User: The target is the chemotaxis protein CheW from Pseudomonadota: MLFMQFKIDDDRYVIEAKDIIEIVPFANLKRIPKAPPYVAGLLNYRGDTVPVIDVCFLMSEKLCEFKLSSRIALVNYKDDEGKLVCLGLLIEHLTETVRFDEKDFSNSGVALKDNPYLGKVVIDNNCIVQMVNIRKIIPEEAREILFNGSYSG
The starting binder is an 89-residue minibinder: MDIFKKIKEFLKKEEGELEIELNKLFTREEAKELGKEIIKFIKEKIPNAEVYIILNLISKEEIERGIKPSLKVLKDKEGEILISFQILN

Here is the predicted structure of the unmutated complex.
């Protein structure tokens, strides 16, 4: 399986490369008034409006810093109706492509009810690397705010 | 010419990573066009290949710090292939 790797507080995570459309530098976002704090805002992506999730805040309750290593990964998100829409993931340290065999992944052995987007794990150089499930990345409370109406243009 | 020759040899491997430094600044549109040509080339060799393209747009500051425009081709044991362009935003 082919992945893009990122880090949050030295913890290693991967997202499947097949879900990624494009990776862009951190850009100014239009804020969405009264949105949950993990909603970073709206990106103008080639004339289309794309909602952006602050993954650093979602996982650690610390906002992503505006740094050279901070990136927006544009991904194919499947909404509750099965429609593919573009979603931005604001992440620090999204820098590497990595390969892992599917058979080397295992269940974490810990049920994390508050983190449904956390998936299977693999050991790499004595470190735990965890898969992030993009389909579960948006909390239910935000889905109606982000995808109600014609956000995908 | 050298890109397709390198990719042809790389595709013989069961898995791995090929990195090719780009000798000019590709626009986003030029990278997409080359990516389509590479996909067509790969599918002629491996008709059932699942091939994905990512554009990783880098800043001028990253280039000034020594990050170079490049093309990466990754292949896993399952036959998935990723083409990743690292190009100026």
């Amino acid at each position: 399986m082919l992945f893009m790797q990122f880090k949050i507080d030295d913890d290693r995570y991967v997202i499947e490369a097949k879900d990624i459309i494009e990776i862009v530098p951190f850009a100014n976002l239009k804020r969405i008034p009264k949105a949950p704090p993990y909603v970073a805002g709206l990106l103008n992506y080639r004339g289309d409006t794309v909602p952006v999730i602050d993954v650093c805040f979602l996982m650690s309750e610390k906002l992503c810093e505006f740094k050279l290593s901070s990136r927006i990964a544009l991904v194919n998100y499947k909404d509750d109706e099965g429609k593919l829409v573009c979603l931005g993931l604001l992440i620090e340290h999204l820098t590497e492509t990595v390969r892992f065999d599917e058979k080397d992944f295992s269940n974490s052995g810990v049920a994390l009810k508050d983190n449904p987007y956390l998936g299977k794990v693999v050991i790499d150089n004595n470190c735990i690397v965890q898969m992030v499930n993009i389909r579960k990345i948006i909390p239910e409370e935000a889905r109606e705010i982000l995808f109600n109406g014609s956000y995908s243009g | 010419m050298d890109i397709f020759k390198k990719i042809k040899e790389f595709l013989k491997k069961e898995e791995g990573e090929l990195e090719i430094e780009l000798n000019k600044l590709f626009t986003r549109e030029e990278a997409k066009e080359l990516g389509k040509e590479i996909i067509k080339f790969i599918k002629e060799k491996i008709p059932n290949a699942e091939v994905y393209i990512i554009l990783n747009l880098i800043s001028k500051e990253e280039i000034e710090r020594g990050i170079k425009p490049s093309l990466k081709v990754l292949k896993d044991k399952e036959g998935e292939i990723l083409i990743s362009f690292q190009i100026l935003n």
Where do they meet?

Advisor: The binder's second strand pairs with the target strand around Ile23. Other contacts reach the target's Leu2, Ala17, Lys18, Arg46, Leu68, Arg71, Thr97 and Arg99. All structures and binding outcomes here are computed, not measured.

User: What's the likely effect of Arg28 to Tyr with Tyr52 to Phe in the binder?

Advisor: Likely a large loss in binding. Arg28 forms a salt bridge with target Glu22, hydrogen-bonds to target Tyr45 and rests against target Arg46, while Tyr52 lies against target Lys18. The mutant cannot be placed reliably, so its contacts offer no explanation. The starting design remains the parent sequence.

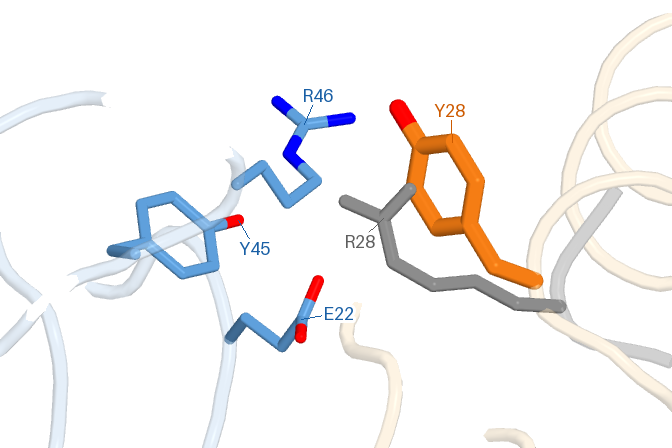
Arg28 to Tyr, overlaid on the earlier pose near target Glu22, Tyr45 and Arg46, with the old side chain gray, the new orange and the target blue. Throughout, dashed lines are the polar contacts of just the one model drawn; the text goes by what most predictions agree on, which may be fewer bonds.

User: Categorise Gly16 to Trp with Leu55 to Ser: affinity-enhancing, affinity-reducing or affinity-neutral.

Advisor: Affinity-enhancing, as predicted. Loop residue Gly16 only grazes target Arg99, whereas Trp covers the target's Leu2, Val98 and Arg99. Ser55 keeps leucine's contact with target Glu22 and backbone bond to target Ile23. The added aromatic surface may outweigh a lost salt bridge from binder Glu15 to Arg99, though neither substitution is tested alone. This becomes the parent sequence.

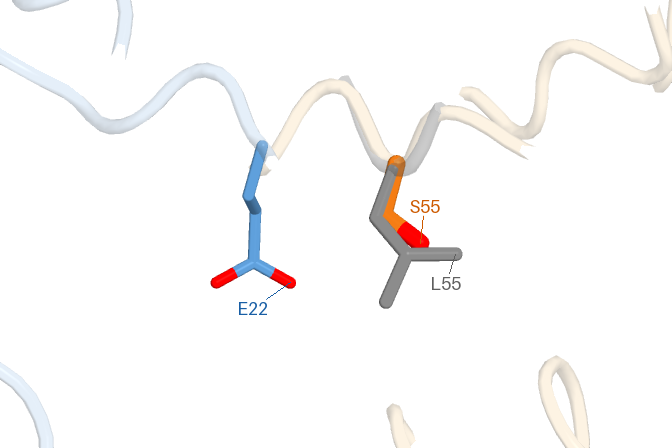
Leu55 to Ser beside target Glu22.

User: Is binding impaired by Leu57 to Ile with Lys77 to Gln?

Advisor: Yes, in the prediction. Ile57 adds contact with target Pro25 but loses leucine's backbone hydrogen bond to target Arg71. Neutral Gln77 gives up lysine's salt bridge with target Asp101. These polar losses may outweigh the extra packing, and neither substitution is kept.

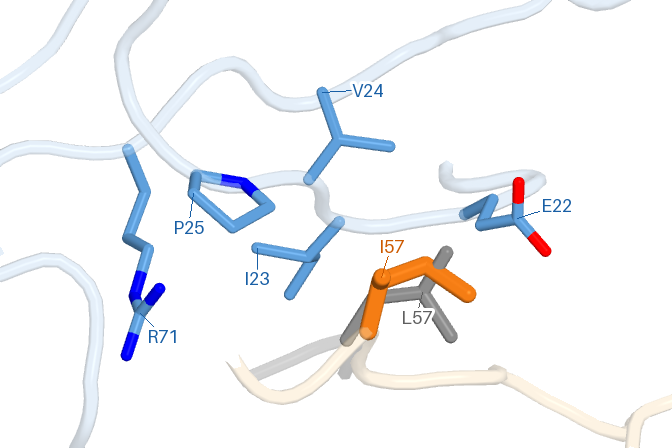
Leu57 to Ile near target Glu22, Ile23, Val24, Pro25 and Arg71.

User: Does Glu62 to Asp with Lys77 to Ala leave affinity intact?

Advisor: No, predicted affinity drops sharply. In the third helix, the shorter Asp62 retains the salt bridge with target Arg71 but no longer reaches target Leu68. Ala77 forfeits the bridge to target Asp101. Both losses could matter, and the parent sequence stands.

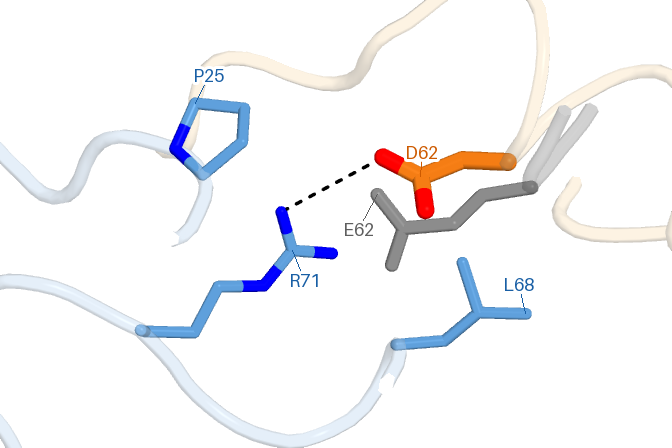
Glu62 to Asp near target Pro25, Leu68 and Arg71.

User: What's the likely effect of Asp76 to Thr with Leu82 to Tyr?

Advisor: Likely a large loss. Thr76 lacks aspartate's hydrogen bond to the target's Met1 backbone and its contact with target Arg99. Tyr82 presses on the target's Leu2, Ala17 and Lys18, where leucine makes only light contacts. Its bulk may disturb the fit, since binder Ile54 loses target Ile20 and binder Leu74 loses target Thr97. Both substitutions are dropped.

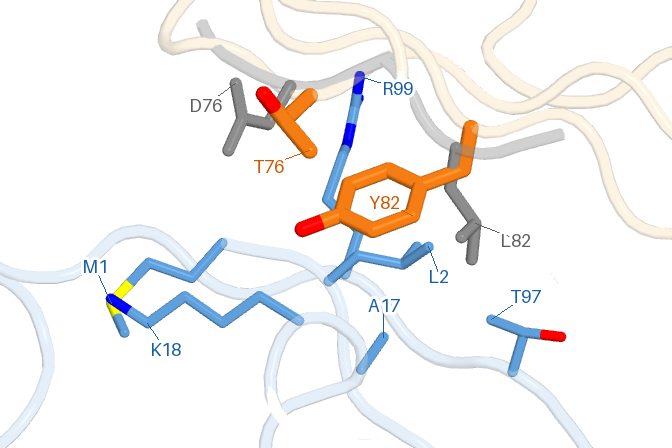
Asp76 to Thr and Leu82 to Tyr among target Met1, Leu2, Ala17, Lys18, Thr97 and Arg99.

User: How would you categorise Asn56 to Val with Leu88 to Asn?

Advisor: Affinity-enhancing, by prediction. Val56 still touches target Ile23 but gives up asparagine's hydrogen bond to target Arg71. Neither residue at 88 has a lasting target contact. Binder Ser55 gains a backbone bond to target Ile21, and binder Leu57 and Ser59 settle against target Pro25. Valine favors strands, so it may improve the pairing. Both substitutions enter the parent sequence.

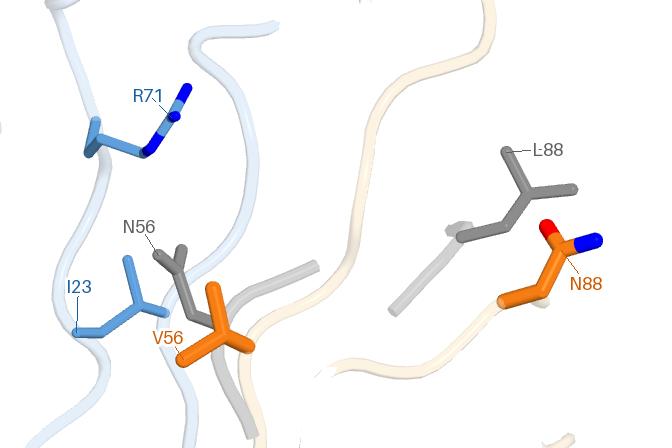
Asn56 to Val near target Ile23 and Arg71.

User: Is binding impaired by Tyr52 to Met with Arg65 to Leu?

Advisor: Yes, predicted binding weakens. Met52 still meets target Lys18, but without an aromatic face. Leu65 scarcely reaches target Leu68, which the longer arginine lies against, and the backbone bond to target Ile21 disappears. Reach may matter more than hydrophobicity at 65. The parent sequence is unchanged.

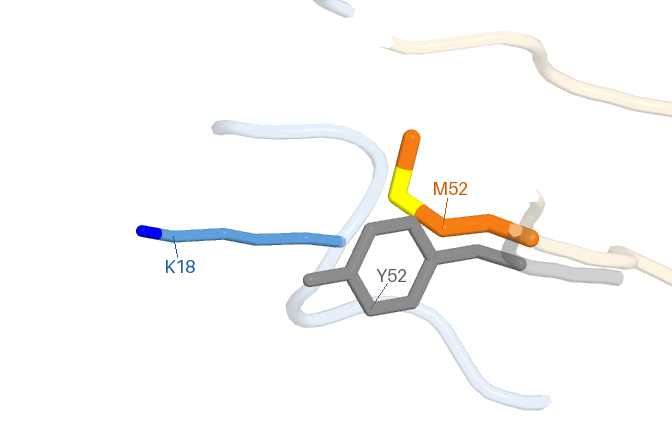
Tyr52 to Met beside target Lys18.

User: Does Leu57 to Lys with Ser59 to Thr leave affinity intact?

Advisor: No, computed affinity drops. Lys57 gains a salt bridge with target Glu22 but loses leucine's contact with target Pro25, which Thr59 touches just as serine does. An exposed ion pair may be poor compensation for nonpolar packing. Neither substitution is retained.

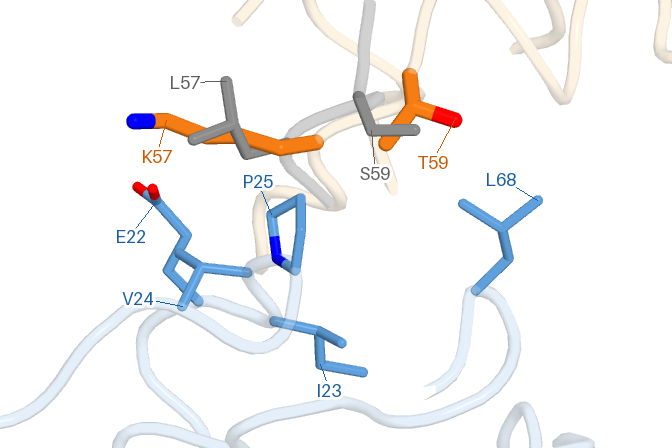
Leu57 to Lys and Ser59 to Thr near target Glu22, Val24, Pro25 and Leu68.

User: What's the likely effect of Trp16 to Tyr with Glu61 to Met?

Advisor: Likely a loss in binding. Trp16 spans the target's Leu2, Thr97, Val98 and Arg99, while Tyr reaches only Arg99. Met61 contacts target Leu68 as glutamate does. The smaller ring and a lost backbone bond to target Ile21 are plausible causes. The parent sequence stays.

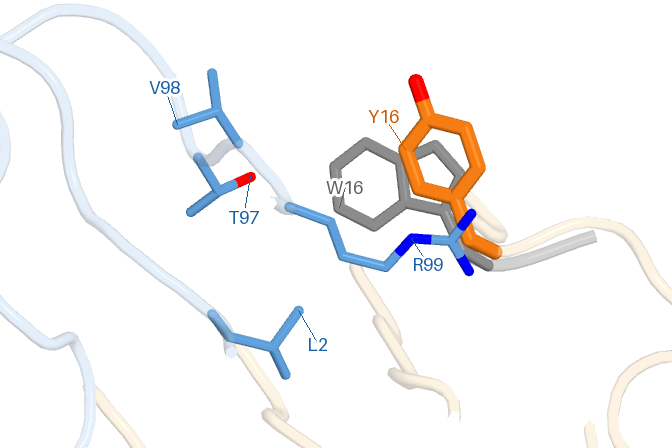
Trp16 to Tyr near target Leu2, Thr97, Val98 and Arg99.

User: Which category fits Trp16 to Gly with Ser55 to Leu?

Advisor: Affinity-reducing, in the prediction. These reversions remove tryptophan's broad packing and position 55's backbone bond to target Ile21. Binder Glu15 regains its bridge to target Arg99, but binder Lys77 loses its bridge to target Asp101. The result supports keeping Trp16 and Ser55 as a pair.

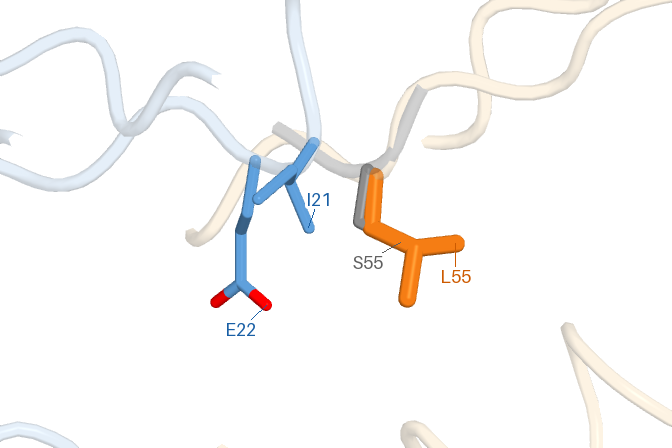
Ser55 to Leu near target Ile21 and Glu22.

User: Is binding impaired by Glu62 to Asn with Leu74 to Pro?

Advisor: Yes, predicted binding is severely impaired. Neutral Asn62 loses the salt bridge with target Arg71. Pro74 keeps leucine's contacts with target Leu2 and Thr97, but proline lacks a backbone NH and may distort the binder's third strand. Either could be responsible, and both are discarded.

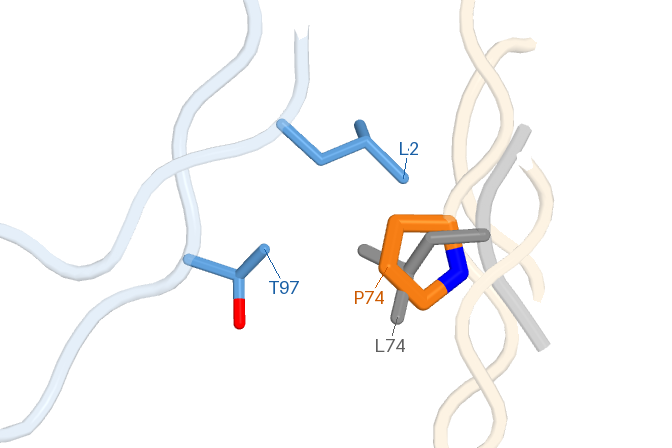
Leu74 to Pro near target Leu2 and Thr97.

User: Does Trp16 to Glu with Ile87 to Lys leave affinity intact?

Advisor: No, modelled affinity falls steeply. Binder Glu16 forms a salt bridge with target Arg99 but abandons the target's Leu2, Thr97 and Val98. Lys87 bridges to target Glu22, which isoleucine only brushes, yet sits near the positively charged target Arg46. The new ion pairs apparently cannot replace tryptophan's coverage. The parent sequence holds.

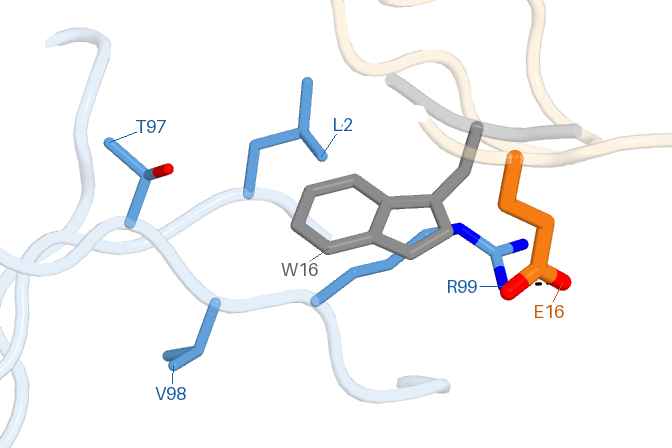
Trp16 to Glu near target Leu2, Thr97, Val98 and Arg99.

User: What's the likely effect of Arg28 to Tyr with Ser84 to Ile?

Advisor: Likely a gain in binding. Tyr28 gives up the bridge to target Glu22 but still lies against target Arg46, now without like-charge repulsion. Ile84 lightly touches target Thr97, where serine has no lasting contact, and may stabilize its own strand. This becomes the parent sequence. The first mutant's large loss may therefore reflect Phe52 or the different background, rather than Tyr28 alone.

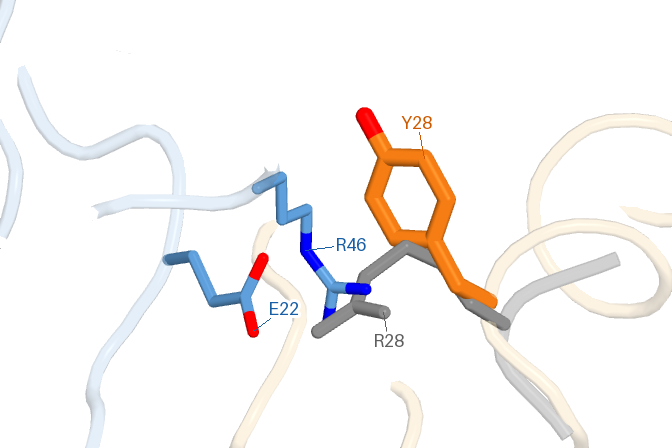
Arg28 to Tyr near target Glu22 and Arg46.

User: How would you categorise Tyr52 to Trp with Ile54 to Trp?

Advisor: Predicted to be strongly affinity-reducing. Trp52 keeps the contact with target Lys18. Trp54 adds the target's Met4 and Thr97 to isoleucine's partners Ala17, Ile20 and Ile23, while binder Leu82 loses target Ala17. The larger rings may crowd the interface, though the contacts don't establish that. Neither is kept.

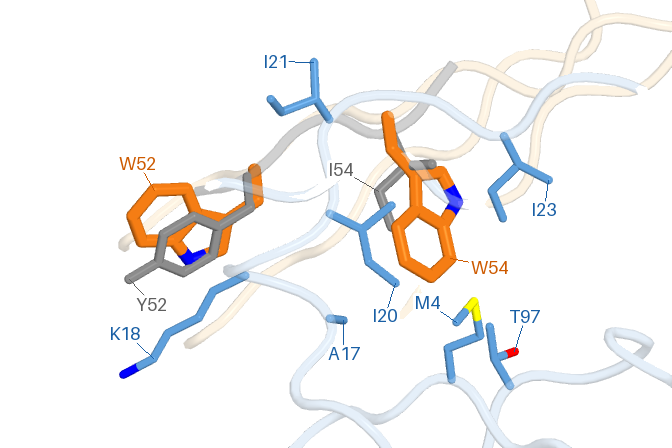
Tyr52 to Trp and Ile54 to Trp among target Met4, Ala17, Lys18, Ile20, Ile23 and Thr97.

User: Is binding impaired by Tyr28 to Arg with Ser55 to Leu?

Advisor: Yes, it is predicted to be impaired. Arg28 restores the bridge to target Glu22, but both it and binder Lys32 now sit near target Arg46. Leu55 keeps serine's contacts, including both backbone bonds, so charge repulsion is the more visible explanation. The parent sequence stands.

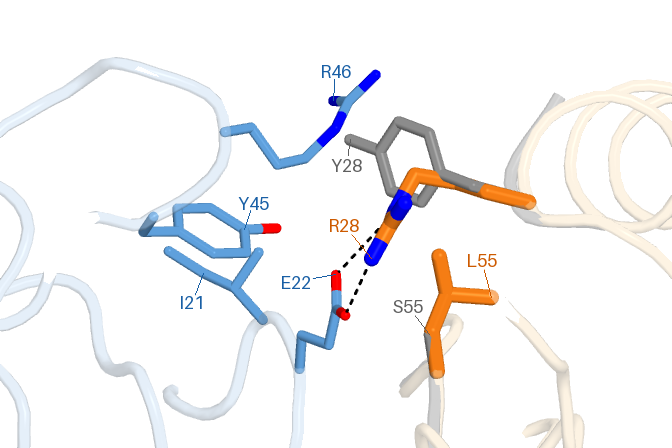
Tyr28 to Arg and Ser55 to Leu near target Ile21, Glu22, Tyr45 and Arg46.

User: Which design comes out best overall?

Advisor: The one carrying Trp16, Tyr28, Ser55, Val56, Ile84 and Asn88. It has a confidently modelled interface and is predicted to bind far better than the start: MDIFKKIKEFLKKEEWELEIELNKLFTYEEAKELGKEIIKFIKEKIPNAEVYIISVLISKEEIERGIKPSLKVLKDKEGEILIIFQINN

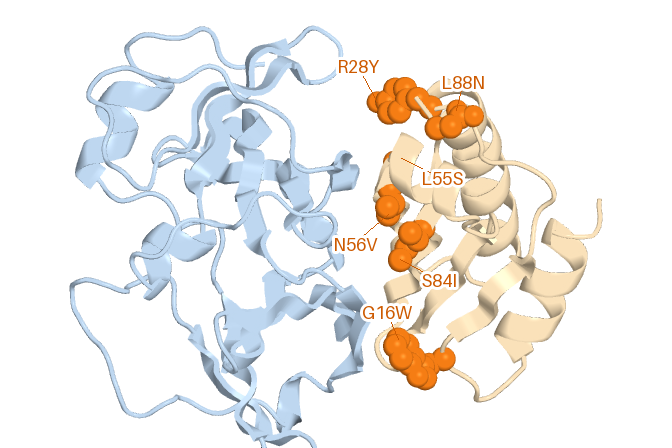
The final complex, with the target pale blue, the binder pale orange and side chains that differ from the start as orange spheres.

User: What does this target want from a binder?

Advisor: The predictions favor a strand, Ser55, Val56 and Leu57, paired with target Ile21 and Ile23, with leucine covering target Val24 and Pro25. Beside it, they favor moderately sized hydrophobic residues at binder 54, 74 and 82, and tyrosine at 52 against target Lys18.

Further out, they favor tryptophan at 16 over the target's Leu2, Val98 and Arg99, and a neutral aromatic at 28 against target Arg46. Binder Glu62 supplies both charge for target Arg71 and reach to target Leu68, which binder Arg65 also contacts, while binder Asp76 bonds to the target's Met1 backbone.

They disfavor positive charge near target Arg46, bulky rings at 54 or 82, proline in the third strand, and trading packing for salt bridges. Because every mutant pairs two substitutions, each single-position preference remains an inference.